Engineer: A glutamate lies among the nonpolar side chains of a mostly helical site on our target, a DNA-binding response regulator from a Verrucomicrobiota bacterium.

The target sequence is: MCAQAMKAGAVDFLPKPVRSKKLFDCVERALTRSTEQRRHAAEKNTARRLLDLITPREFEVMQLLITGMLNKQVGGALGITEKTVKCHRGHLMQKLGVTSVAELIGLVRKAQVPPPVRSPTKVA

The starting nanobody, numbered sequentially along its chain, is: DVQLQASGGGSVQAGGSLRLSCVASQNGIFAFSAGWYRQVPGSQRERVALIGFSKAEYAGSVEGRFTISRDNAKNSIYLQMNNLKPEDSAVYYCRALVGQVYWGQGTQVTVSS

Folding the sequences together gives this model.
Amino acid sequence: MCAQAMKAGAVDFLPKPVRSKKLFDCVERALTRSTEQRRHAAEKNTARRLLDLITPREFEVMQLLITGMLNKQVGGALGITEKTVKCHRGHLMQKLGVTSVAELIGLVRKAQVPPPVRSPTKVA
Amino acid sequence: DVQLQASGGGSVQAGGSLRLSCVASQNGIFAFSAGWYRQVPGSQRERVALIGFSKAEYAGSVEGRFTISRDNAKNSIYLQMNNLKPEDSAVYYCRALVGQVYWGQGTQVTVSS
């Protein structure tokens, strides 16, 4: 194990480093992986704090927009007018600091909010 | 298909309290957006409470008296209704948004003077 080998190597005096290249590379990879995990957690938390700013209705509009719906389709699904959808869309994009649906999708992905499940068409 | 089952309705005197529950048949249905609506015969369904990513929003007529909550582990949402008024009498429906809108069958709330 990389961690065990490094601990063992630091226990006693050694006249010169006796560590293999494989051990050193393993430790480097472990440190790199740890740094990447912390970076992703920070990106997630930052994105989630932005999502905390939007209203429940804005969140619903967002969830439908990222599935590819047009404003009119979003309005039909929510039972509100297209004008009202455009208003919510403008407000949520301003609050989130995004200017396109593509940027919105990127933000949602960083937040690790699962995409809306789009069930196959079901016979009702 | 997703099914939502609402319960907890009934009759109560003005000033009383009720707690509505709604359980979804599949996991994750209430994870992001869920809400309660109500309808009196002959009128459109009106939004009562909505919970999104983290915030809740209420109709002005119920703000301060009603509280929506969500328990994702139990796949459920709730509506705590305090200080009930005759005007709150309606069929209450739970609703979820997951790619599309899903409605529960409703539970009757009747508030007598």

How do they meet?

Analyst: That glutamate, target E60, takes a hydrogen bond from binder S33 and a salt bridge from binder R95. In CDR2, F53 rests against target R48, L51, D52, F59 and V113. All structures and outcomes here are computed, and none has been checked by experiment.

Engineer: What does S33N+F53G do?

Analyst: It is predicted to be strongly deleterious, with no reliable pose. Glycine removes the binder's aromatic ring, and asparagine lengthens the partner of target E60. Either could be responsible.

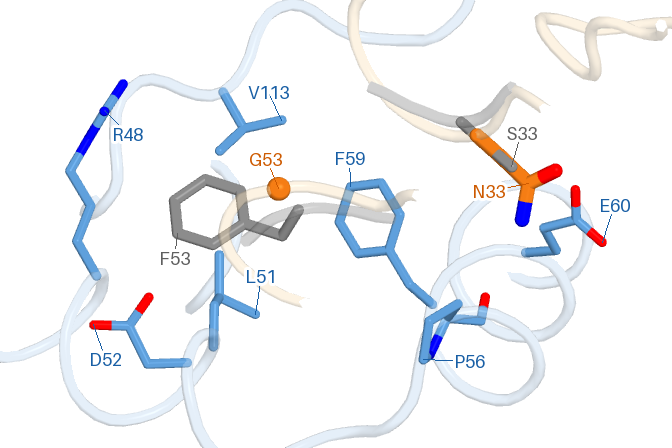
S33N+F53G laid onto the earlier pose near target F59 and E60, with old side chains gray, new ones orange and target residues blue. Dashes in these pictures mark polar contacts in a single prediction; some don't hold up in repeat predictions, and the text doesn't count them.

Engineer: And F32V+V98I, in CDR1 and CDR3?

Analyst: The modelled interface improves, and this design becomes the reference. Binder V32 keeps target F59 and trades V113 and P114 for Q63. Binder V98 only grazed target P116 and V117, while the longer isoleucine lies against V117 and R118. Both may fit their surroundings better, but their contributions can't be separated.

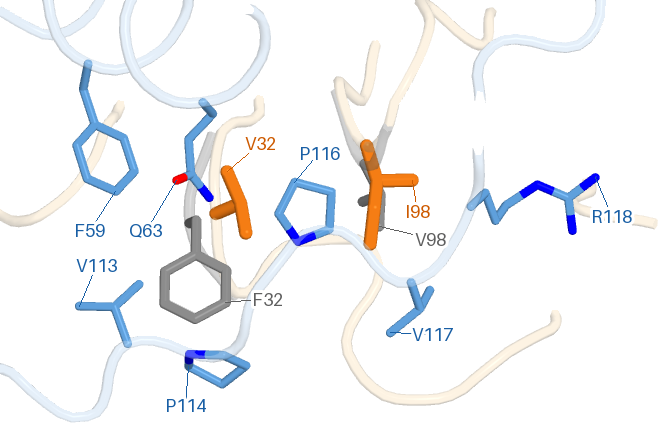
F32V+V98I beside target F59, Q63, V117 and R118.

Engineer: How about S54T+E57R in CDR2?

Analyst: Computed binding goes down sharply, and the placement becomes uncertain. Binder S54 hydrogen-bonded to target D52, and binder E57 touched target P56. The added methyl may crowd that bond, or the arginine may be repelled by target R57.

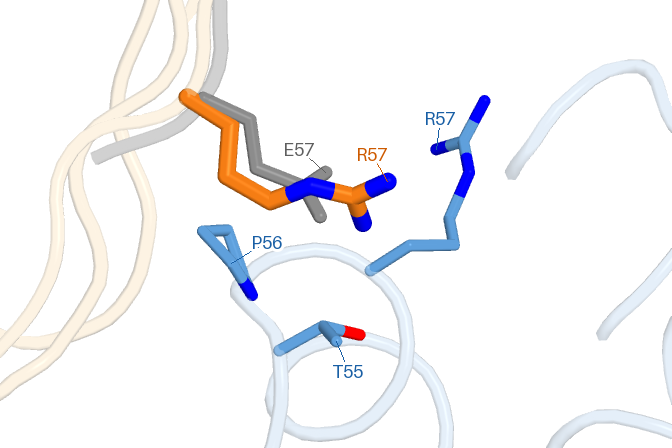
E57R laid onto the earlier pose near target T55, P56 and R57.

Engineer: What about S54G+G99R?

Analyst: It is computed to be highly unfavorable. Glycine cannot keep the serine's hydrogen bond to target D52. Binder R99 reaches target T67, binder I29 meets target V117, and binder K55 bonds to the D52 backbone, but these gains apparently don't compensate.

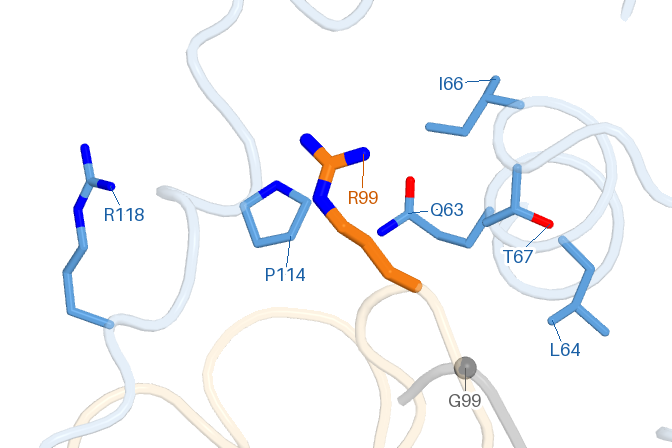
G99R among target Q63, L64 and T67.

Engineer: And E57D+Q100E?

Analyst: That is predicted to be beneficial, and both mutations join the reference. The shorter binder D57 still touches target P56, while binder E100 brushes target A77, where glutamine had no steady partner. The pose shifts: binder V101 meets target L78, binder Y102 hydrogen-bonds to target S119, and framework R47 leaves the like-charged target R57. The gain may come from this resettling.

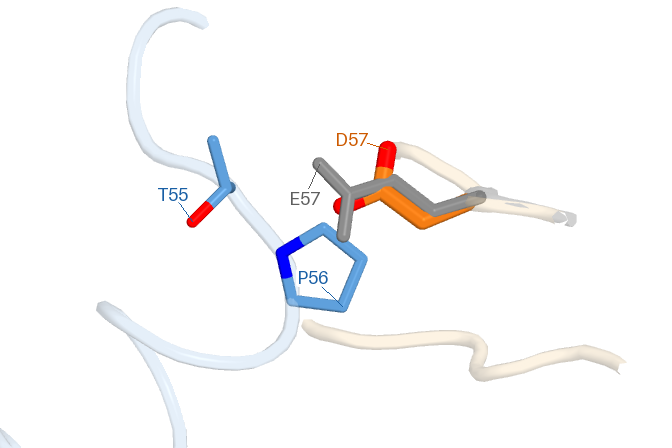
E57D next to target T55 and P56.

Engineer: What happens with I51V+F53S?

Analyst: The modelled interface deteriorates severely, leaving no dependable pose. Binder I51 hardly reached target P56, whereas F53 covered the patch around target L51 and F59. Replacing that ring with a small polar group is the likelier cause.

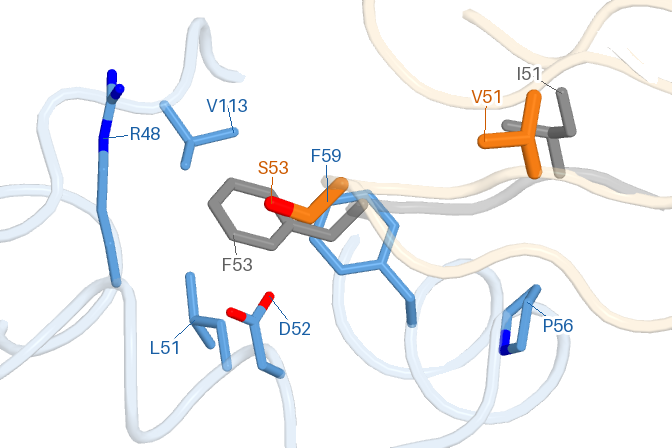
I51V+F53S with target L51, P56, F59 and V113.

Engineer: And two isoleucines, K55I+G99I?

Analyst: They are predicted to be very damaging, with no trustworthy placement. Binder K55 hydrogen-bonded to the backbone of target L53, which an isoleucine side chain cannot do. Binder G99 skimmed target L64 and V117, where a branched residue may not fit.

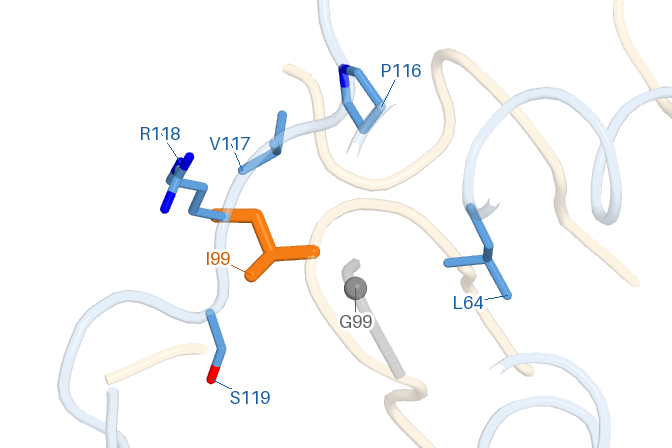
G99I laid onto the earlier pose near target L64 and V117.

Engineer: How does I51L+R95F fare?

Analyst: Computed binding goes far down, and the pose is unresolved. Phenylalanine removes the charge near target R57, but also the salt bridge to target E60. That loss plausibly matters more than reshaping binder I51 at the margin.

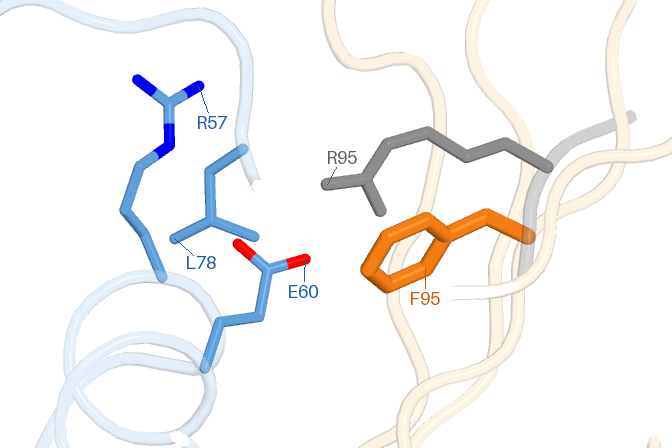
R95F beside target R57, E60 and L78.

Engineer: What of L97I+G99P in CDR3?

Analyst: The pair is predicted to be strongly deleterious, with no convincing complex. Binder L97 lay against target E60, L64 and L78. Isoleucine branches closer to the backbone and proline restricts it, so either could distort the loop.

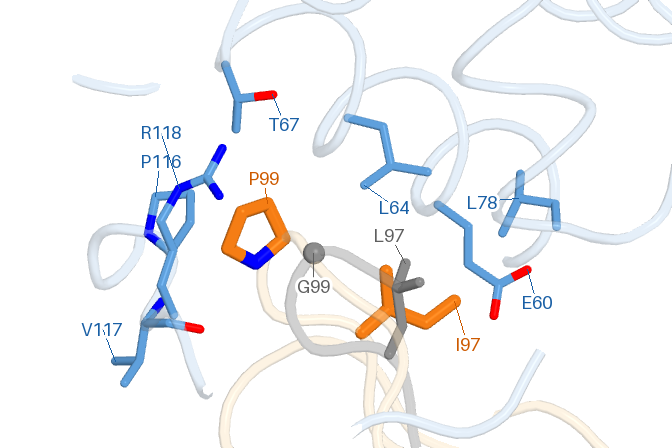
L97I+G99P with target E60, L64 and L78.

Engineer: And S33D+Y102E?

Analyst: This is computed to be very unfavorable, and no firm pose emerges. Aspartate puts a negative charge where serine bonded to target E60, suggesting repulsion. The binder also gives up the tyrosine that bonded to target S119.

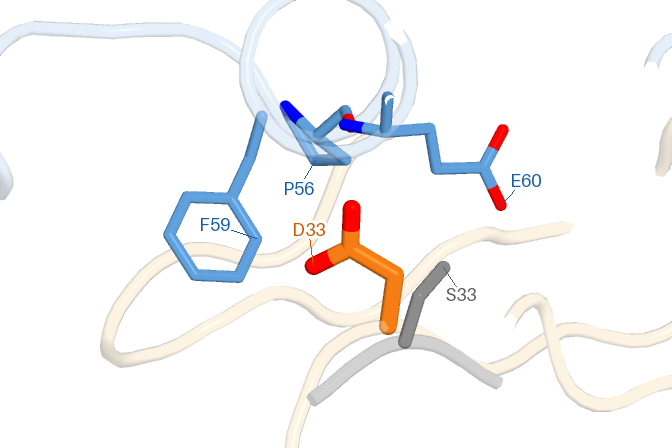
S33D laid onto the earlier pose near target F59 and E60.

Engineer: What does D57M+I98D give?

Analyst: The modelled interface deteriorates greatly. Methionine still touches target P56, and aspartate keeps target V117 and R118, adding a bond to the V117 backbone. Elsewhere, binder V32 loses target F59, binder F53 loses target D52, and binder K55 loses its bond to target L53. Framework R47 returns near target R57. These scattered costs seem to outweigh one new hydrogen bond.

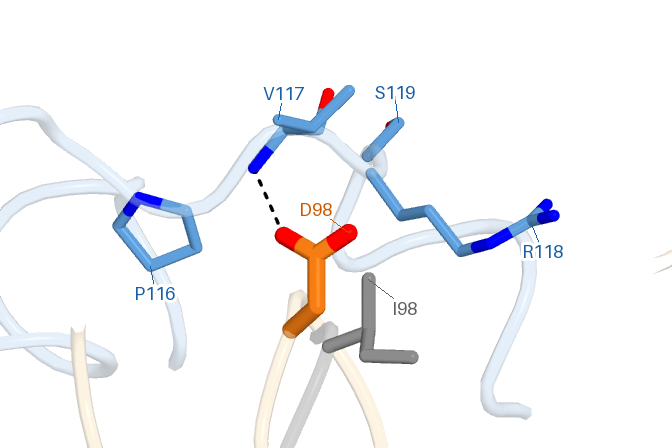
I98D against target V117 and R118.

Engineer: And D57E+I98V?

Analyst: Computed binding goes down. Glutamate reaches target T55 as well as P56, and valine contacts target P116 and V117 instead of V117 and R118. Binder V101 loses target L78, and binder R47 again nears target R57, both possible costs.

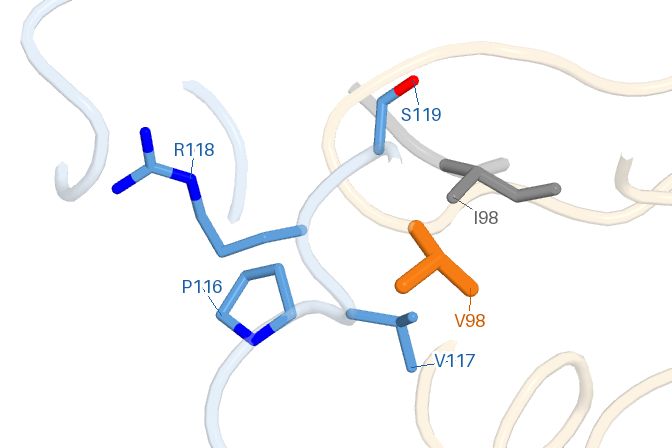
I98V alongside target P116, V117 and R118.

Engineer: What about D57E+I98Y?

Analyst: It is predicted to be neutral, so the reference stays. Glutamate makes the same contacts, again with binder R47 near target R57. Tyrosine rests on target V117 alone, and binder Y102 loses its bond to target S119. Only position 98 differs from the previous design, so tyrosine suits it better than valine here, perhaps through its larger surface.

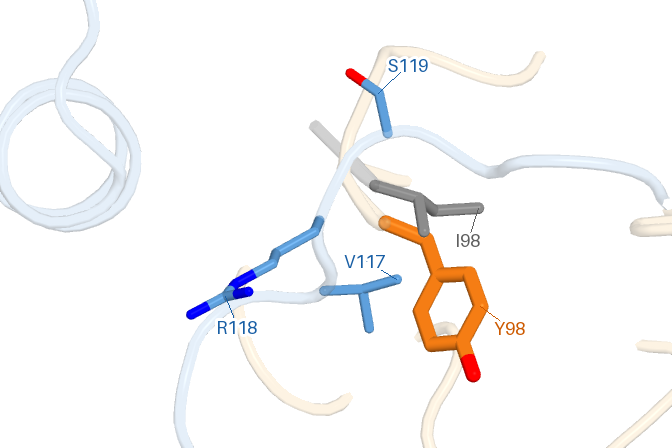
I98Y by target V117, R118 and S119.

Engineer: How does V32F+K55Y do?

Analyst: It is predicted to be severely damaging, with no reliable pose. Binder V32 touched target F59 and Q63, but the starting design accommodated phenylalanine there. Suspicion therefore leans toward the bulky tyrosine, which replaces the lysine bonded to target L53.

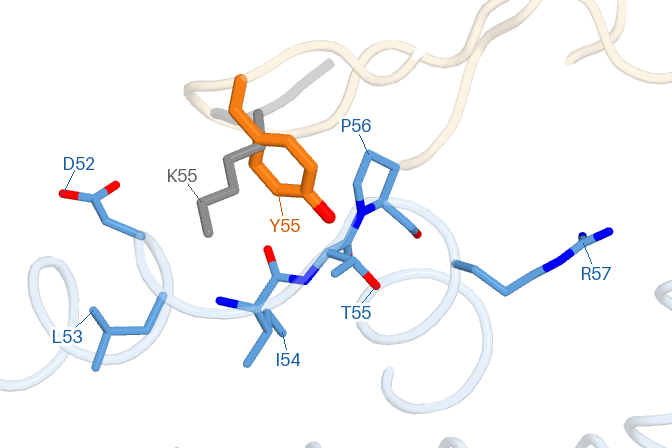
K55Y laid onto the earlier pose near target L53 and P56.

Engineer: And L50K+R95Y?

Analyst: Computed binding goes down steeply, and the placement is doubtful. Lysine brings a charge to the binder's nonpolar contact with target P56, while tyrosine cannot form the salt bridge to target E60. Both are plausible liabilities.

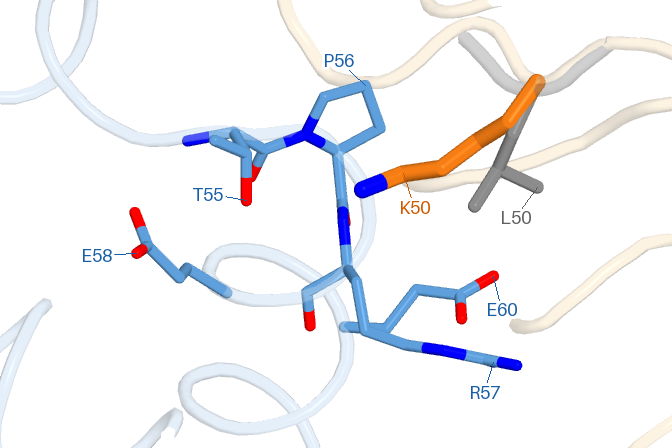
L50K laid onto the earlier pose near target P56, R57 and E60.

Engineer: What about K55R+Y102K?

Analyst: It is predicted to be advantageous and becomes the reference. Binder R55 keeps the bond to the target L53 backbone, and leans on target T55 instead of L53 and P56. Arginine offers several donors for a backbone carbonyl, which may help. Yet it sits near the like-charged target K95, and binder K102 loses the bond to target S119 without finding a steady partner, so the contacts don't readily explain the gain.

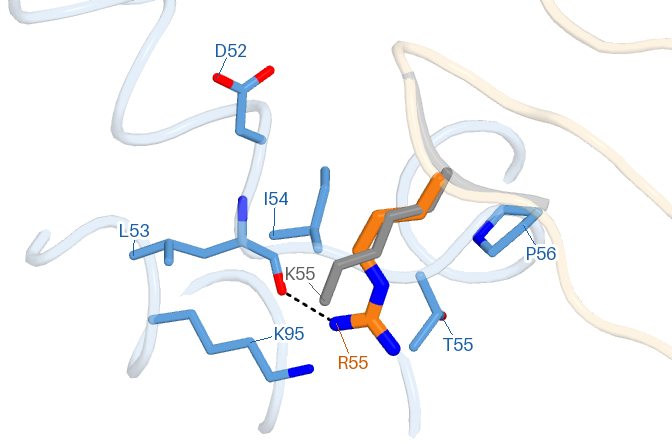
K55R with target L53, T55 and K95.

Engineer: And S33H+D57E?

Analyst: The design is computed to be strongly unfavorable. Where serine bonded to target E60, histidine bonds to target D52 and the L51 backbone and touches F59. The pose shifts, binder E57 has no steady contact, and binder V32 slides from target E60, Q63 and P116 to V113 and P114. The ring may be too large for the serine's place.

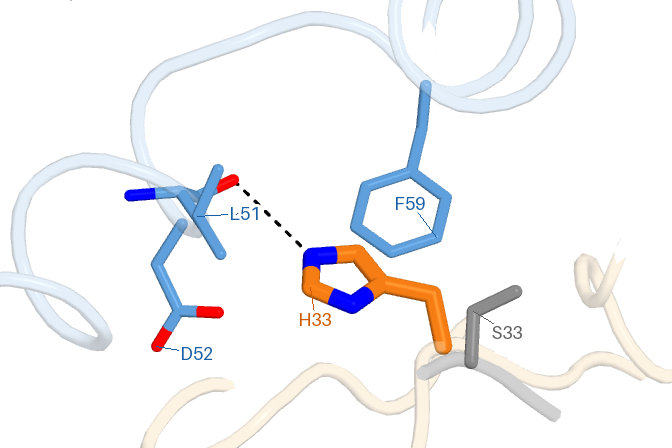
S33H near target L51, D52 and F59, with the old binder laid onto the new pose.

Engineer: What comes of V32F+I98P?

Analyst: The modelled interface deteriorates drastically, with no settled pose. Binder V32 nestled among target F59, E60, Q63 and P116, where phenylalanine may now be crowded. Binder I98 only brushed target V117 through S119, so proline could act through loop shape.

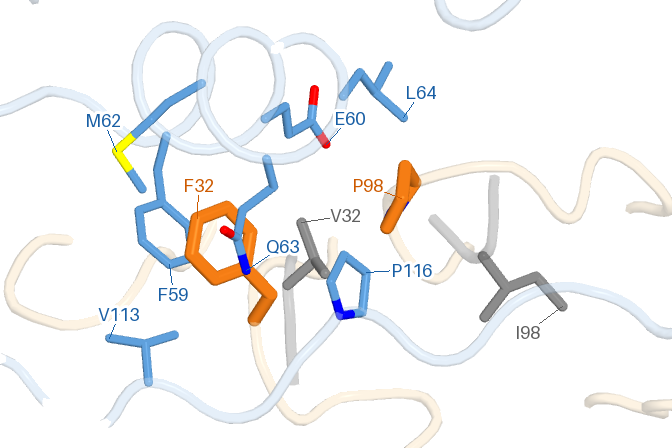
V32F+I98P laid onto the earlier pose near target F59, Q63 and P116.

Engineer: And F53Q+A56L?

Analyst: It is predicted to be highly deleterious, without a credible pose. Glutamine lacks the flat nonpolar face that met target L51, F59 and V113. Leucine also adds bulk where binder A56 just reached target P56, so the cause isn't isolated.

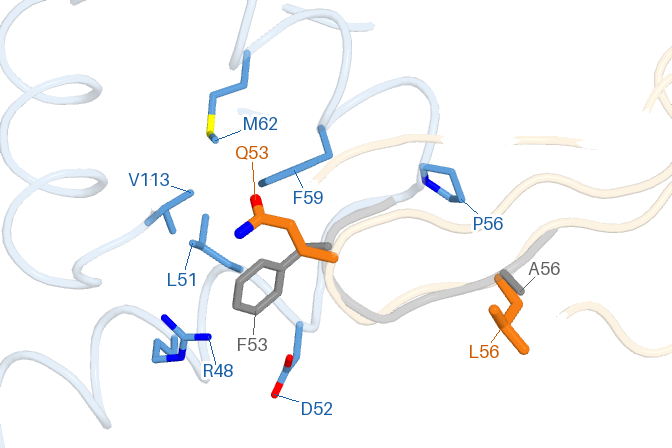
F53Q+A56L laid onto the earlier pose near target L51, P56 and F59.

Engineer: Which design is best overall?

Analyst: The one carrying F32V+K55R+E57D+V98I+Q100E+Y102K. Its modelled interface is confident and far better than that of the starting design.

Its sequence is: DVQLQASGGGSVQAGGSLRLSCVASQNGIFAVSAGWYRQVPGSQRERVALIGFSRADYAGSVEGRFTISRDNAKNSIYLQMNNLKPEDSAVYYCRALIGEVKWGQGTQVTVSS

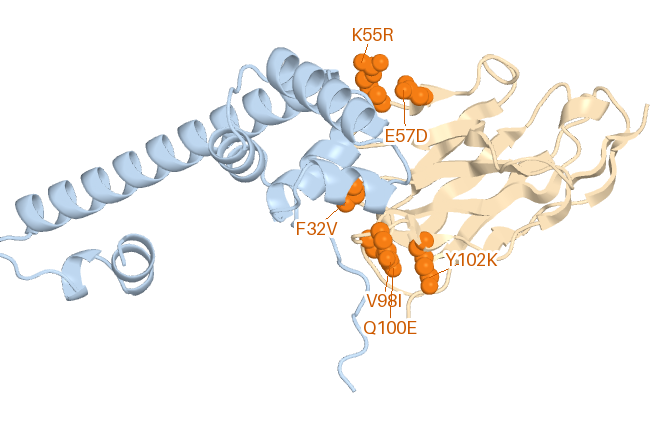
The whole final complex, with the target pale blue, the binder pale orange and side chains that differ from the start as orange spheres.

Engineer: So what does this target want from a binder?

Analyst: The predictions favor surrounding target E60 with a small hydroxyl at binder position 33, arginine at 95 and leucine at 97. In CDR2 they favor phenylalanine at 53 for the patch around target F59, serine at 54 for target D52, and a long basic donor at 55 for the target L53 backbone. Binder L50 and D57 cover target P56, while valine at 32 and a sizeable hydrophobic residue at 98 complete the packing.

They disfavor designs that remove the binder's ring at 53 or arginine at 95, enlarge or charge position 33, charge position 50, replace G99, or put aspartate or proline at 98. Because the mutations come in pairs, these preferences for single positions remain inferences.